The starting design is an antibody Fv that finds no reliable position when modelled against its target, a DUF3717 domain-containing protein from Pseudomonas. All structures here are computed rather than measured, so read every effect on binding as a prediction.

Target sequence: MTATVTVSIISRADLQDALVRCCDQHPASGNGHCLHPDAALMADLFGLMLHFRKDSTATADINPAIIAAFERWNKAE

Starting design: VH: QVQLVQSGAEVKKPGASVKVSCKASGYTFADYFYHWVRQAPGQGLEWMGYIFPKFGLTKYNEKFRGKATMTSDTSASTAYMELSSLRSDDTAVYYCARFSVDDSGMDYWGQGTTVTVSS VL: DIVMTQSPSTLSASVGDRVTITCKASQDIDDTLAWYQQKPGKAPKLLISDASTLQSGVPSRFSGSGSGTEFTLTISSLQPDDFATYFCQQNYPNPLTFGQGTKLEIK

Computed backbone of the complex, before any changes:
Amino acid sequence: MTATVTVSIISRADLQDALVRCCDQHPASGNGHCLHPDAALMADLFGLMLHFRKDSTATADINPAIIAAFERWNKAE
Amino acid sequence: QVQLVQSGAEVKKPGASVKVSCKASGYTFADYFYHWVRQAPGQGLEWMGYIFPKFGLTKYNEKFRGKATMTSDTSASTAYMELSSLRSDDTAVYYCARFSVDDSGMDYWGQGTTVTVSS
Amino acid sequence: DIVMTQSPSTLSASVGDRVTITCKASQDIDDTLAWYQQKPGKAPKLLISDASTLQSGVPSRFSGSGSGTEFTLTISSLQPDDFATYFCQQNYPNPLTFGQGTKLEIK
Repeated sequence: MTATVTVSIISRADLQDALVRCCDQHPASGNGHCLHPDAALMADLFGLMLHFRKDSTATADINPAIIAAFERWNKAE
Repeated sequence: QVQLVQSGAEVKKPGASVKVSCKASGYTFADYFYHWVRQAPGQGLEWMGYIFPKFGLTKYNEKFRGKATMTSDTSASTAYMELSSLRSDDTAVYYCARFSVDDSGMDYWGQGTTVTVSS
Repeated sequence: DIVMTQSPSTLSASVGDRVTITCKASQDIDDTLAWYQQKPGKAPKLLISDASTLQSGVPSRFSGSGSGTEFTLTISSLQPDDFATYFCQQNYPNPLTFGQGTKLEIK
């Protein structure tokens, strides 16, 4: 039985780690960036947060597809 | 030393295309955002969009969507902007600028590329 | 789109004068505003970010203030090198917009 955890806040650091995990399992091709759809969704949010110095963001204002991609790759070890 | 060097001036006819290059040196190219800003003769500055080469992420000012295409080549440390279907009112100086997250601003600019569109 | 309105459009002043340039945003942008200096034939140069943070290498006679919708750039004692056009720019996600510019001329 698997429970889906919906986070209320995404940190930029956790998003970067999730993006790296996705790209590590789906290595880049051509232009040096990952082609996986989840990576594209996470990269969009990560780029915005980095550019405007957002350390974290509330998930209420985020495209649910991006949240779902993040939760697929966000692992606590 | 941080430097952005743009390609040389271009004279084009209406309907043609032009591709402006912006070569970075003195730092890790892919770690920064690159903005494109134009300035028509005697006019102010107009933001066109940015590219983040690390992920190939682009954001366009909607005014220039379909007119401008921004790309990059990390192996050449170069950002590009292509303008299509040129019109006389596309005559301007086009700047690339590195965006510094720490400074929250465009801290280094290329020298500008003059594109002249005339019949 | 956020409209940035500068005043005045042209300012005539003498060396040694204190000058102030105003920038008004059409909506609250908090402190996400930068100031640029541009001399003829040259690329803009970043002077101030985050409304009030002076860039490295910029003389201390330059200062910025404001938040929300109204911002000022002040030059406390004008020098010959300061005659240029000044632009404010809001750093909101999309689209980024510039003020129309203020040309600072010698009187």

Residues are numbered sequentially along each chain, not by an antibody numbering scheme.

If heavy-chain V101Y/S104D were made, would you expect a stronger or weaker binder?

Weaker, by prediction, so the starting design remains the running best. The mutations add a bulky ring and a negative charge to CDR-H3. Neither design sits reliably on the target, so contacts cannot explain the decline.

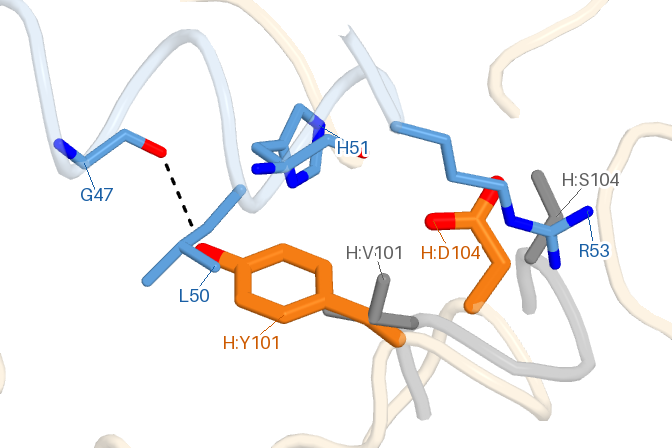
Heavy-chain V101Y/S104D, with old side chains in gray, new ones in orange, and target Gly47, Leu50, His51 and Arg53 in blue. Here and below, any dashes link polar atoms that lie close in one sampled model; some don't hold up in repeat predictions, and the text doesn't count them.

What consequence does light-chain P93E have for binding to the target?

Predicted binding becomes far stronger, and this variant is the new running best. The antibody now has a defined position, although Glu93 in CDR-L3 only grazes target Phe52. So slight a contact does not explain the gain; replacing the rigid proline may let the loop take a more suitable shape.

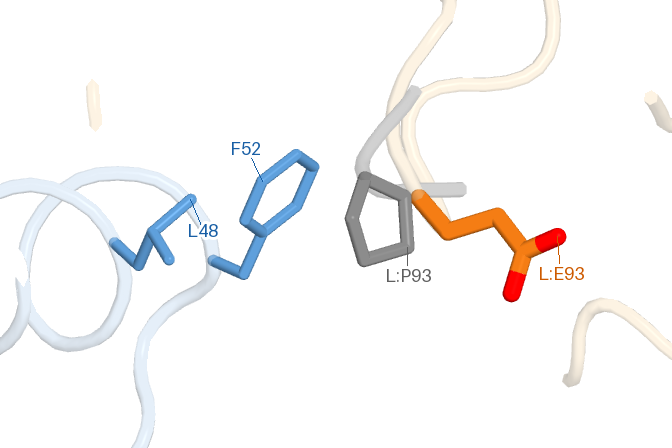
Light-chain P93E with target Leu48 and Phe52.

Would swapping the running best for the heavy-chain F52V variant improve our hit?

No, it is a large predicted setback. In CDR-H2, Phe52 rests against target Leu50, whereas valine keeps no lasting contact with the target. Light-chain Leu96 picks up target His51, but this does not compensate. Valine is probably too short to cover the hydrophobic surface that the ring reaches.

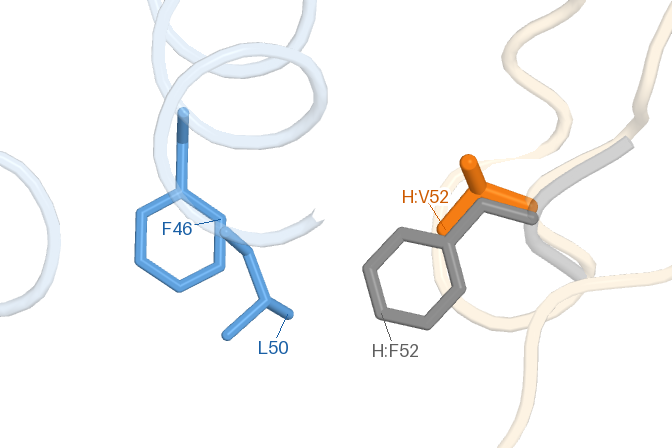
Heavy-chain F52V with target Phe46 and Leu50.

Does heavy-chain F33G/F55H strengthen or weaken the complex?

It greatly weakens the modelled complex. Beforehand, heavy-chain Phe33 in CDR-H1 lies against target Gly47, Leu50 and His51, while heavy-chain Phe55 in CDR-H2 meets target Leu19, Ala43 and Phe46. With one ring removed and the other made smaller and more polar, the antibody cannot be placed reliably. Lost hydrophobic packing is a likely cause, though the two mutations' shares are unknown.

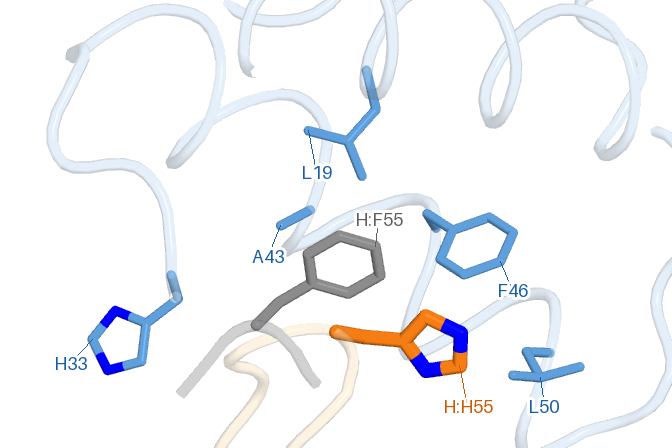
Heavy-chain F55H, overlaid on the earlier design's pose, with target Leu19, His33, Ala43, Phe46 and Leu50.

Please excuse the basic question, but what does heavy-chain F55I do to affinity?

It reduces predicted affinity. Isoleucine keeps the contact with target Ala43 but gives up Leu19 and Phe46, and heavy-chain Leu57 loses its own contact with target Ala43. Being hydrophobic seems insufficient here: this nonpolar patch appears to need the reach and broad face of phenylalanine.

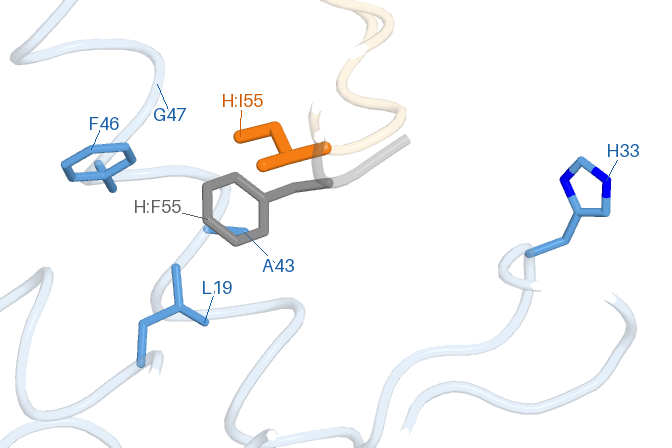
Heavy-chain F55I with target Leu19, His33, Ala43, Phe46 and Gly47.

If heavy-chain F33Y and light-chain E93D were made together, would you call the result stronger or weaker?

Far weaker, as computed, and without a settled position on the target. Tyrosine adds a hydroxyl to a ring that lies against target Gly47, Leu50 and His51, where there may be no room for it. Aspartate shortens a side chain that only brushes target Phe52. Both mutations look conservative, and this round cannot separate their effects.

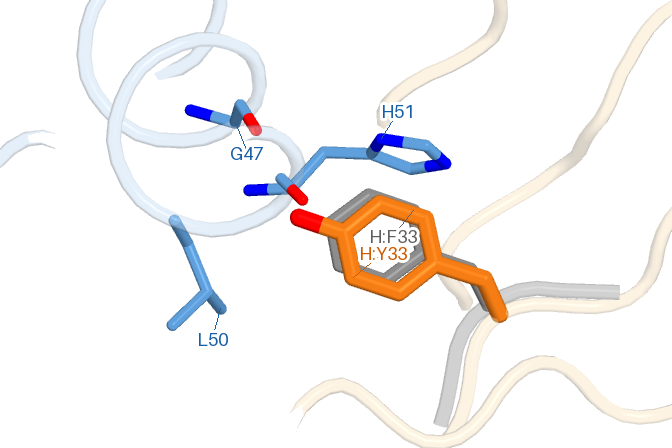
Heavy-chain F33Y, overlaid on the earlier design's pose, with target Gly47, Leu50 and His51.

What consequence does heavy-chain Y34I have for binding?

Essentially none is predicted, and the running best stands. Neither tyrosine nor isoleucine at this CDR-H1 position makes a persistent target contact, which probably explains why it tolerates the change even beside heavy-chain Phe33.

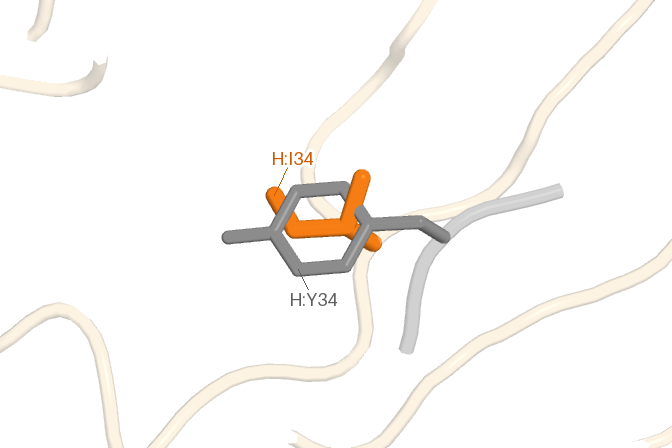
Heavy-chain Y34I, with no target residue near enough to be drawn.

Would trading the running best for the heavy-chain L57N variant improve our hit?

Yes, it is a predicted improvement, and the mutation is carried forward. Leucine at this CDR-H2 position touches target Ala43, Asp44 and Gly47. Asparagine touches only Ala43, but also forms a hydrogen bond to its backbone. A well-placed polar bond seems to suit this part of the helix, beside an acidic residue, better than wider nonpolar contact.

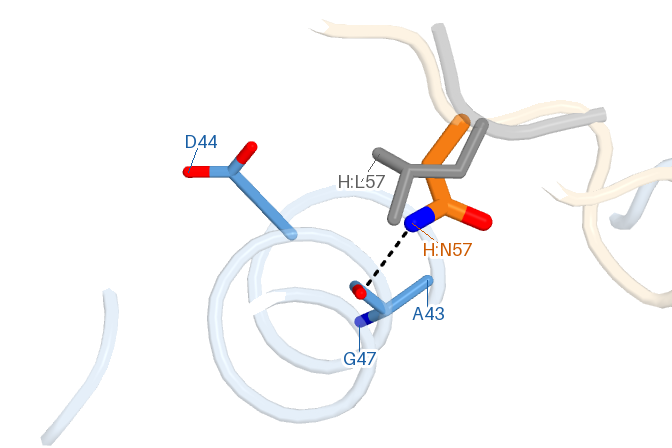
Heavy-chain L57N with target Ala43, Asp44 and Gly47.

Does heavy-chain F52Y strengthen or weaken the complex?

It does neither in the prediction, so it is not kept. Phenylalanine contacts target Phe46 and Leu50 in the running best, and tyrosine retains Leu50. Set beside the valine result, this suggests that what matters is a ring long enough to reach that leucine.

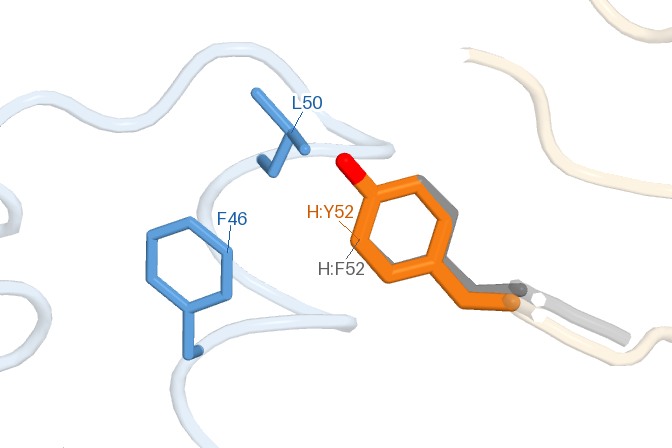
Heavy-chain F52Y with target Phe46 and Leu50.

What, simply put, do heavy-chain Y34I and light-chain N94L together do to affinity?

They raise predicted affinity, and both join the running best. Heavy-chain position 34 still has no lasting target contact. In CDR-L3, Asn94 touches only target Phe52, whereas leucine spans target Leu48 and Phe52, and light-chain Leu96 gains contact with target His51. Since Y34I alone is neutral in an earlier round, N94L is the likelier cause, matching a nonpolar side chain to a nonpolar patch.

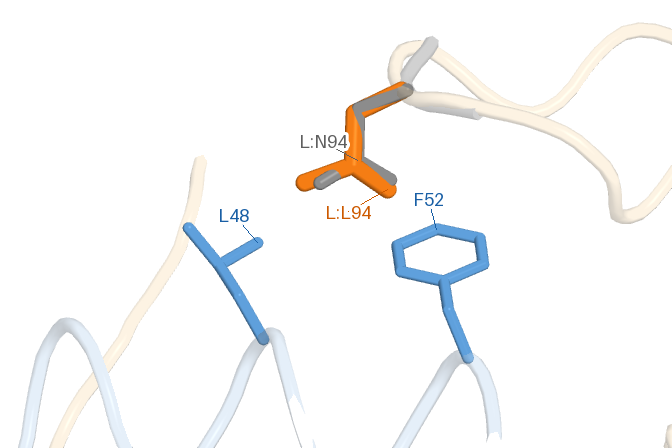
Light-chain N94L with target Leu48 and Phe52.

If heavy-chain S104Q were made, would you expect a stronger or weaker binder?

Neither; computed binding is comparable, and serine stays. Ser104 in CDR-H3 only skims target Arg53. Glutamine leans against that arginine and hydrogen-bonds to the backbone of target His51, but the bond from the backbone of heavy-chain Asp102 to target Arg53 disappears. The gains and the loss may cancel.

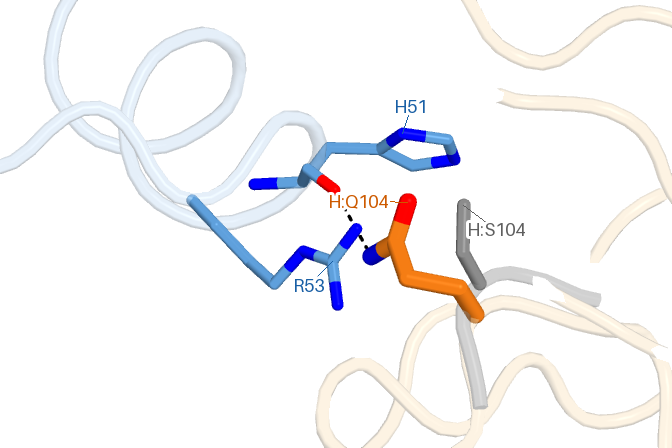
Heavy-chain S104Q with target His51 and Arg53.

What consequence does heavy-chain F52Y have on the updated running best?

Predicted binding is again about unchanged, and phenylalanine stays. This time phenylalanine contacts only target Leu50, while tyrosine reaches Phe46 as well. The Phe46 contact thus comes and goes with little effect, whereas both rings consistently meet Leu50.

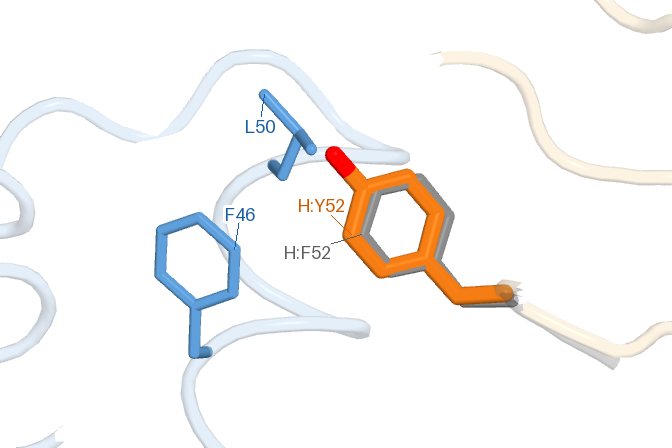
Heavy-chain F52Y beside target Phe46 and Leu50.

Would replacing the running best with the heavy-chain F55S variant improve our hit?

No, a setback is predicted. The phenylalanine covers target Leu19, Cys23, Ala43 and Phe46, while serine makes only glancing contact with target Leu35 and Ala43. Heavy-chain Asn57 also loses its hydrogen bond and packing with target Ala43, and light-chain Leu96 parts from target His51. The ring probably both fills a hydrophobic patch and steadies other contacts.

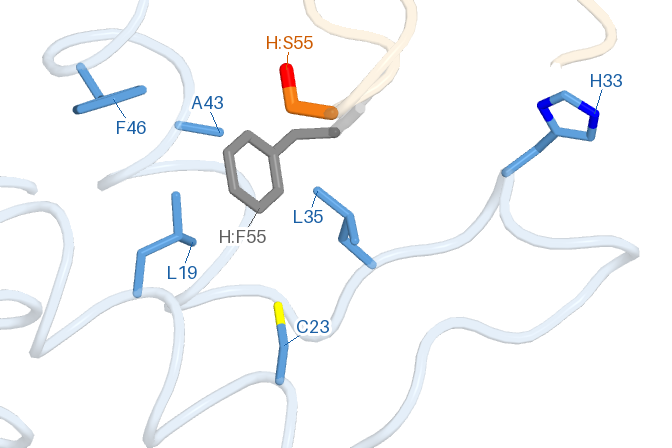
Heavy-chain F55S with target Leu19, Cys23, His33, Leu35, Ala43 and Phe46.

Does heavy-chain N57W strengthen or weaken the complex?

It weakens the predicted complex sharply. Tryptophan touches target Ala43, Phe46 and Gly47, but forfeits asparagine's hydrogen bond to the Ala43 backbone. Heavy-chain Phe33 also loses target Gly47, and heavy-chain Phe55 loses target Leu19 and Ala43. The large indole appears to make its contacts by crowding out its neighbours.

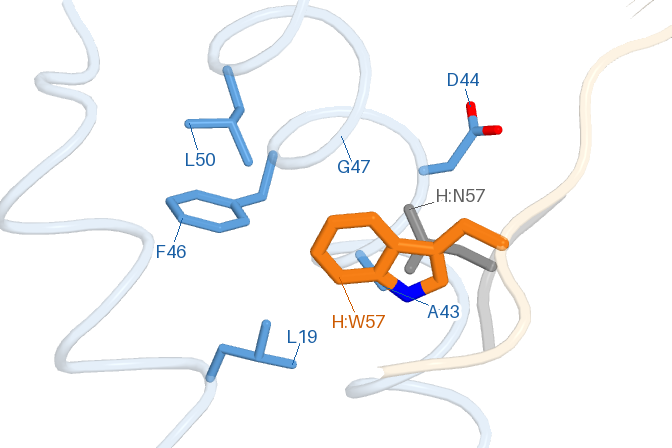
Heavy-chain N57W with target Leu19, Ala43, Asp44, Phe46, Gly47 and Leu50.

Forgive another basic question, but what does heavy-chain Y50T/F99M do to affinity?

It greatly reduces predicted affinity. Tyr50 in CDR-H2 and Phe99 in CDR-H3 both press against target His51, and with threonine and methionine in their places the antibody's position becomes uncertain. Aromatic rings make good walls around a histidine, so the pair may form a pocket for it, but neither mutation is tested alone.

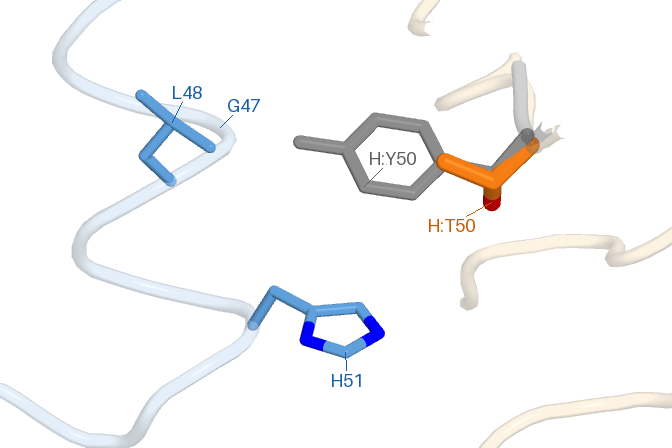
Heavy-chain Y50T with target Gly47, Leu48 and His51.

If heavy-chain N57I and light-chain N91D were made, would you call the result stronger or weaker?

Weaker, as modelled. Isoleucine still touches target Ala43, but its side chain cannot hydrogen-bond to the backbone. Light-chain position 91 grazes target His51 and Phe52 with either residue. Heavy-chain Phe55 loses target Ala43, and target Arg53 exchanges its hydrogen bond with the heavy-chain Asp102 backbone for one with heavy-chain Ser104. The missing bond at position 57 fits the other results there, though the added light-chain charge may contribute.

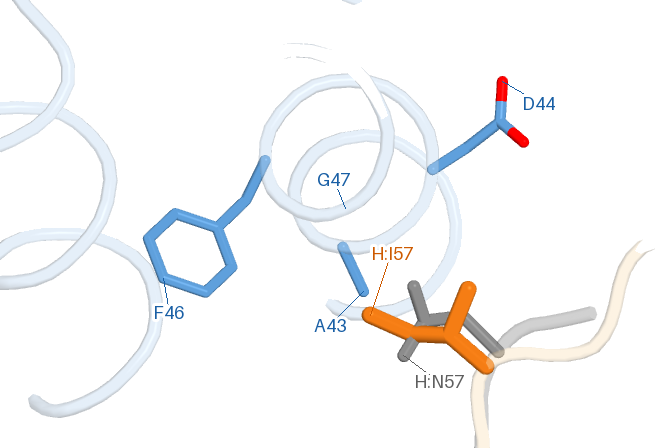
Heavy-chain N57I with target Ala43, Asp44, Phe46 and Gly47.

What consequence do heavy-chain S104G and light-chain Y92G have for binding?

Predicted binding stays about the same, and the running best is unchanged. Before and after, heavy-chain position 104 only brushes target Arg53, as light-chain position 92 does target Phe52. The backbone of heavy-chain Asp102 loses its hydrogen bond to target Arg53 without evident cost. Both replaced side chains seem peripheral.

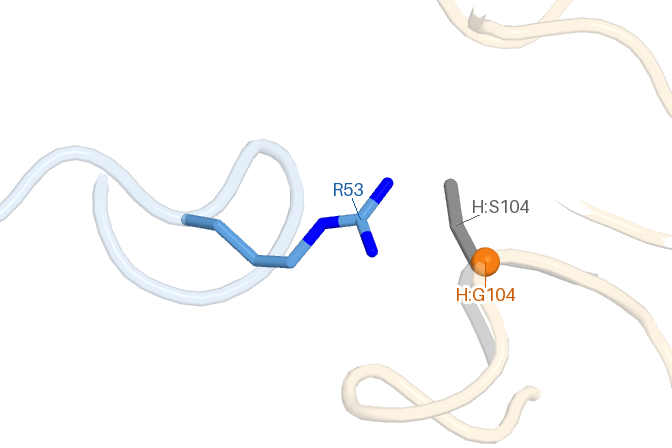
Heavy-chain S104G with target Arg53.

Which design comes out best overall?

The one carrying heavy-chain Y34I/L57N and light-chain P93E/N94L. It is predicted to bind far better than the starting design, with a confidently modelled interface.

Final design: VH: QVQLVQSGAEVKKPGASVKVSCKASGYTFADYFIHWVRQAPGQGLEWMGYIFPKFGNTKYNEKFRGKATMTSDTSASTAYMELSSLRSDDTAVYYCARFSVDDSGMDYWGQGTTVTVSS VL: DIVMTQSPSTLSASVGDRVTITCKASQDIDDTLAWYQQKPGKAPKLLISDASTLQSGVPSRFSGSGSGTEFTLTISSLQPDDFATYFCQQNYELPLTFGQGTKLEIK

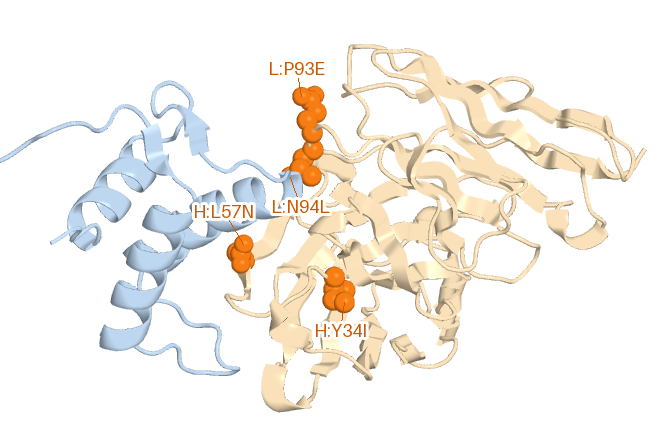
The whole final complex, with the target in pale blue, the binder in pale orange, and side chains that differ from the start as orange spheres.

What does this target want from a binder?

The predictions favor aromatic and other hydrophobic side chains over the largely helical surface from target Ala43 to Phe52. Target His51 is central, surrounded by heavy-chain Phe33, Tyr50 and Phe99 and light-chain Leu96, and hydrogen-bonded to heavy-chain His35. They also favor phenylalanine or tyrosine at heavy-chain 52 against target Leu50, phenylalanine at heavy-chain 55 over target Leu19, Cys23, Ala43 and Phe46, and probably leucine at light-chain 94 across target Leu48 and Phe52.

Among polar residues, they favor asparagine at heavy-chain 57, bonded to the target Ala43 backbone, and glutamate over proline at light-chain 93. Modelled salt bridges join heavy-chain Lys59 to target Asp44 and light-chain Asp50 to target Arg53, though no round tests them.

The predictions argue against shrinking the rings at heavy-chain 52 or 55, or placing a bulky side chain at heavy-chain 57. Changes at heavy-chain 33, 50 and 99 also look risky, although that evidence comes only from paired mutations. Heavy-chain 34 and light-chain 92 appear tolerant, as does heavy-chain 104 for glutamine or glycine, and added contacts seem to offer little when they displace existing ones.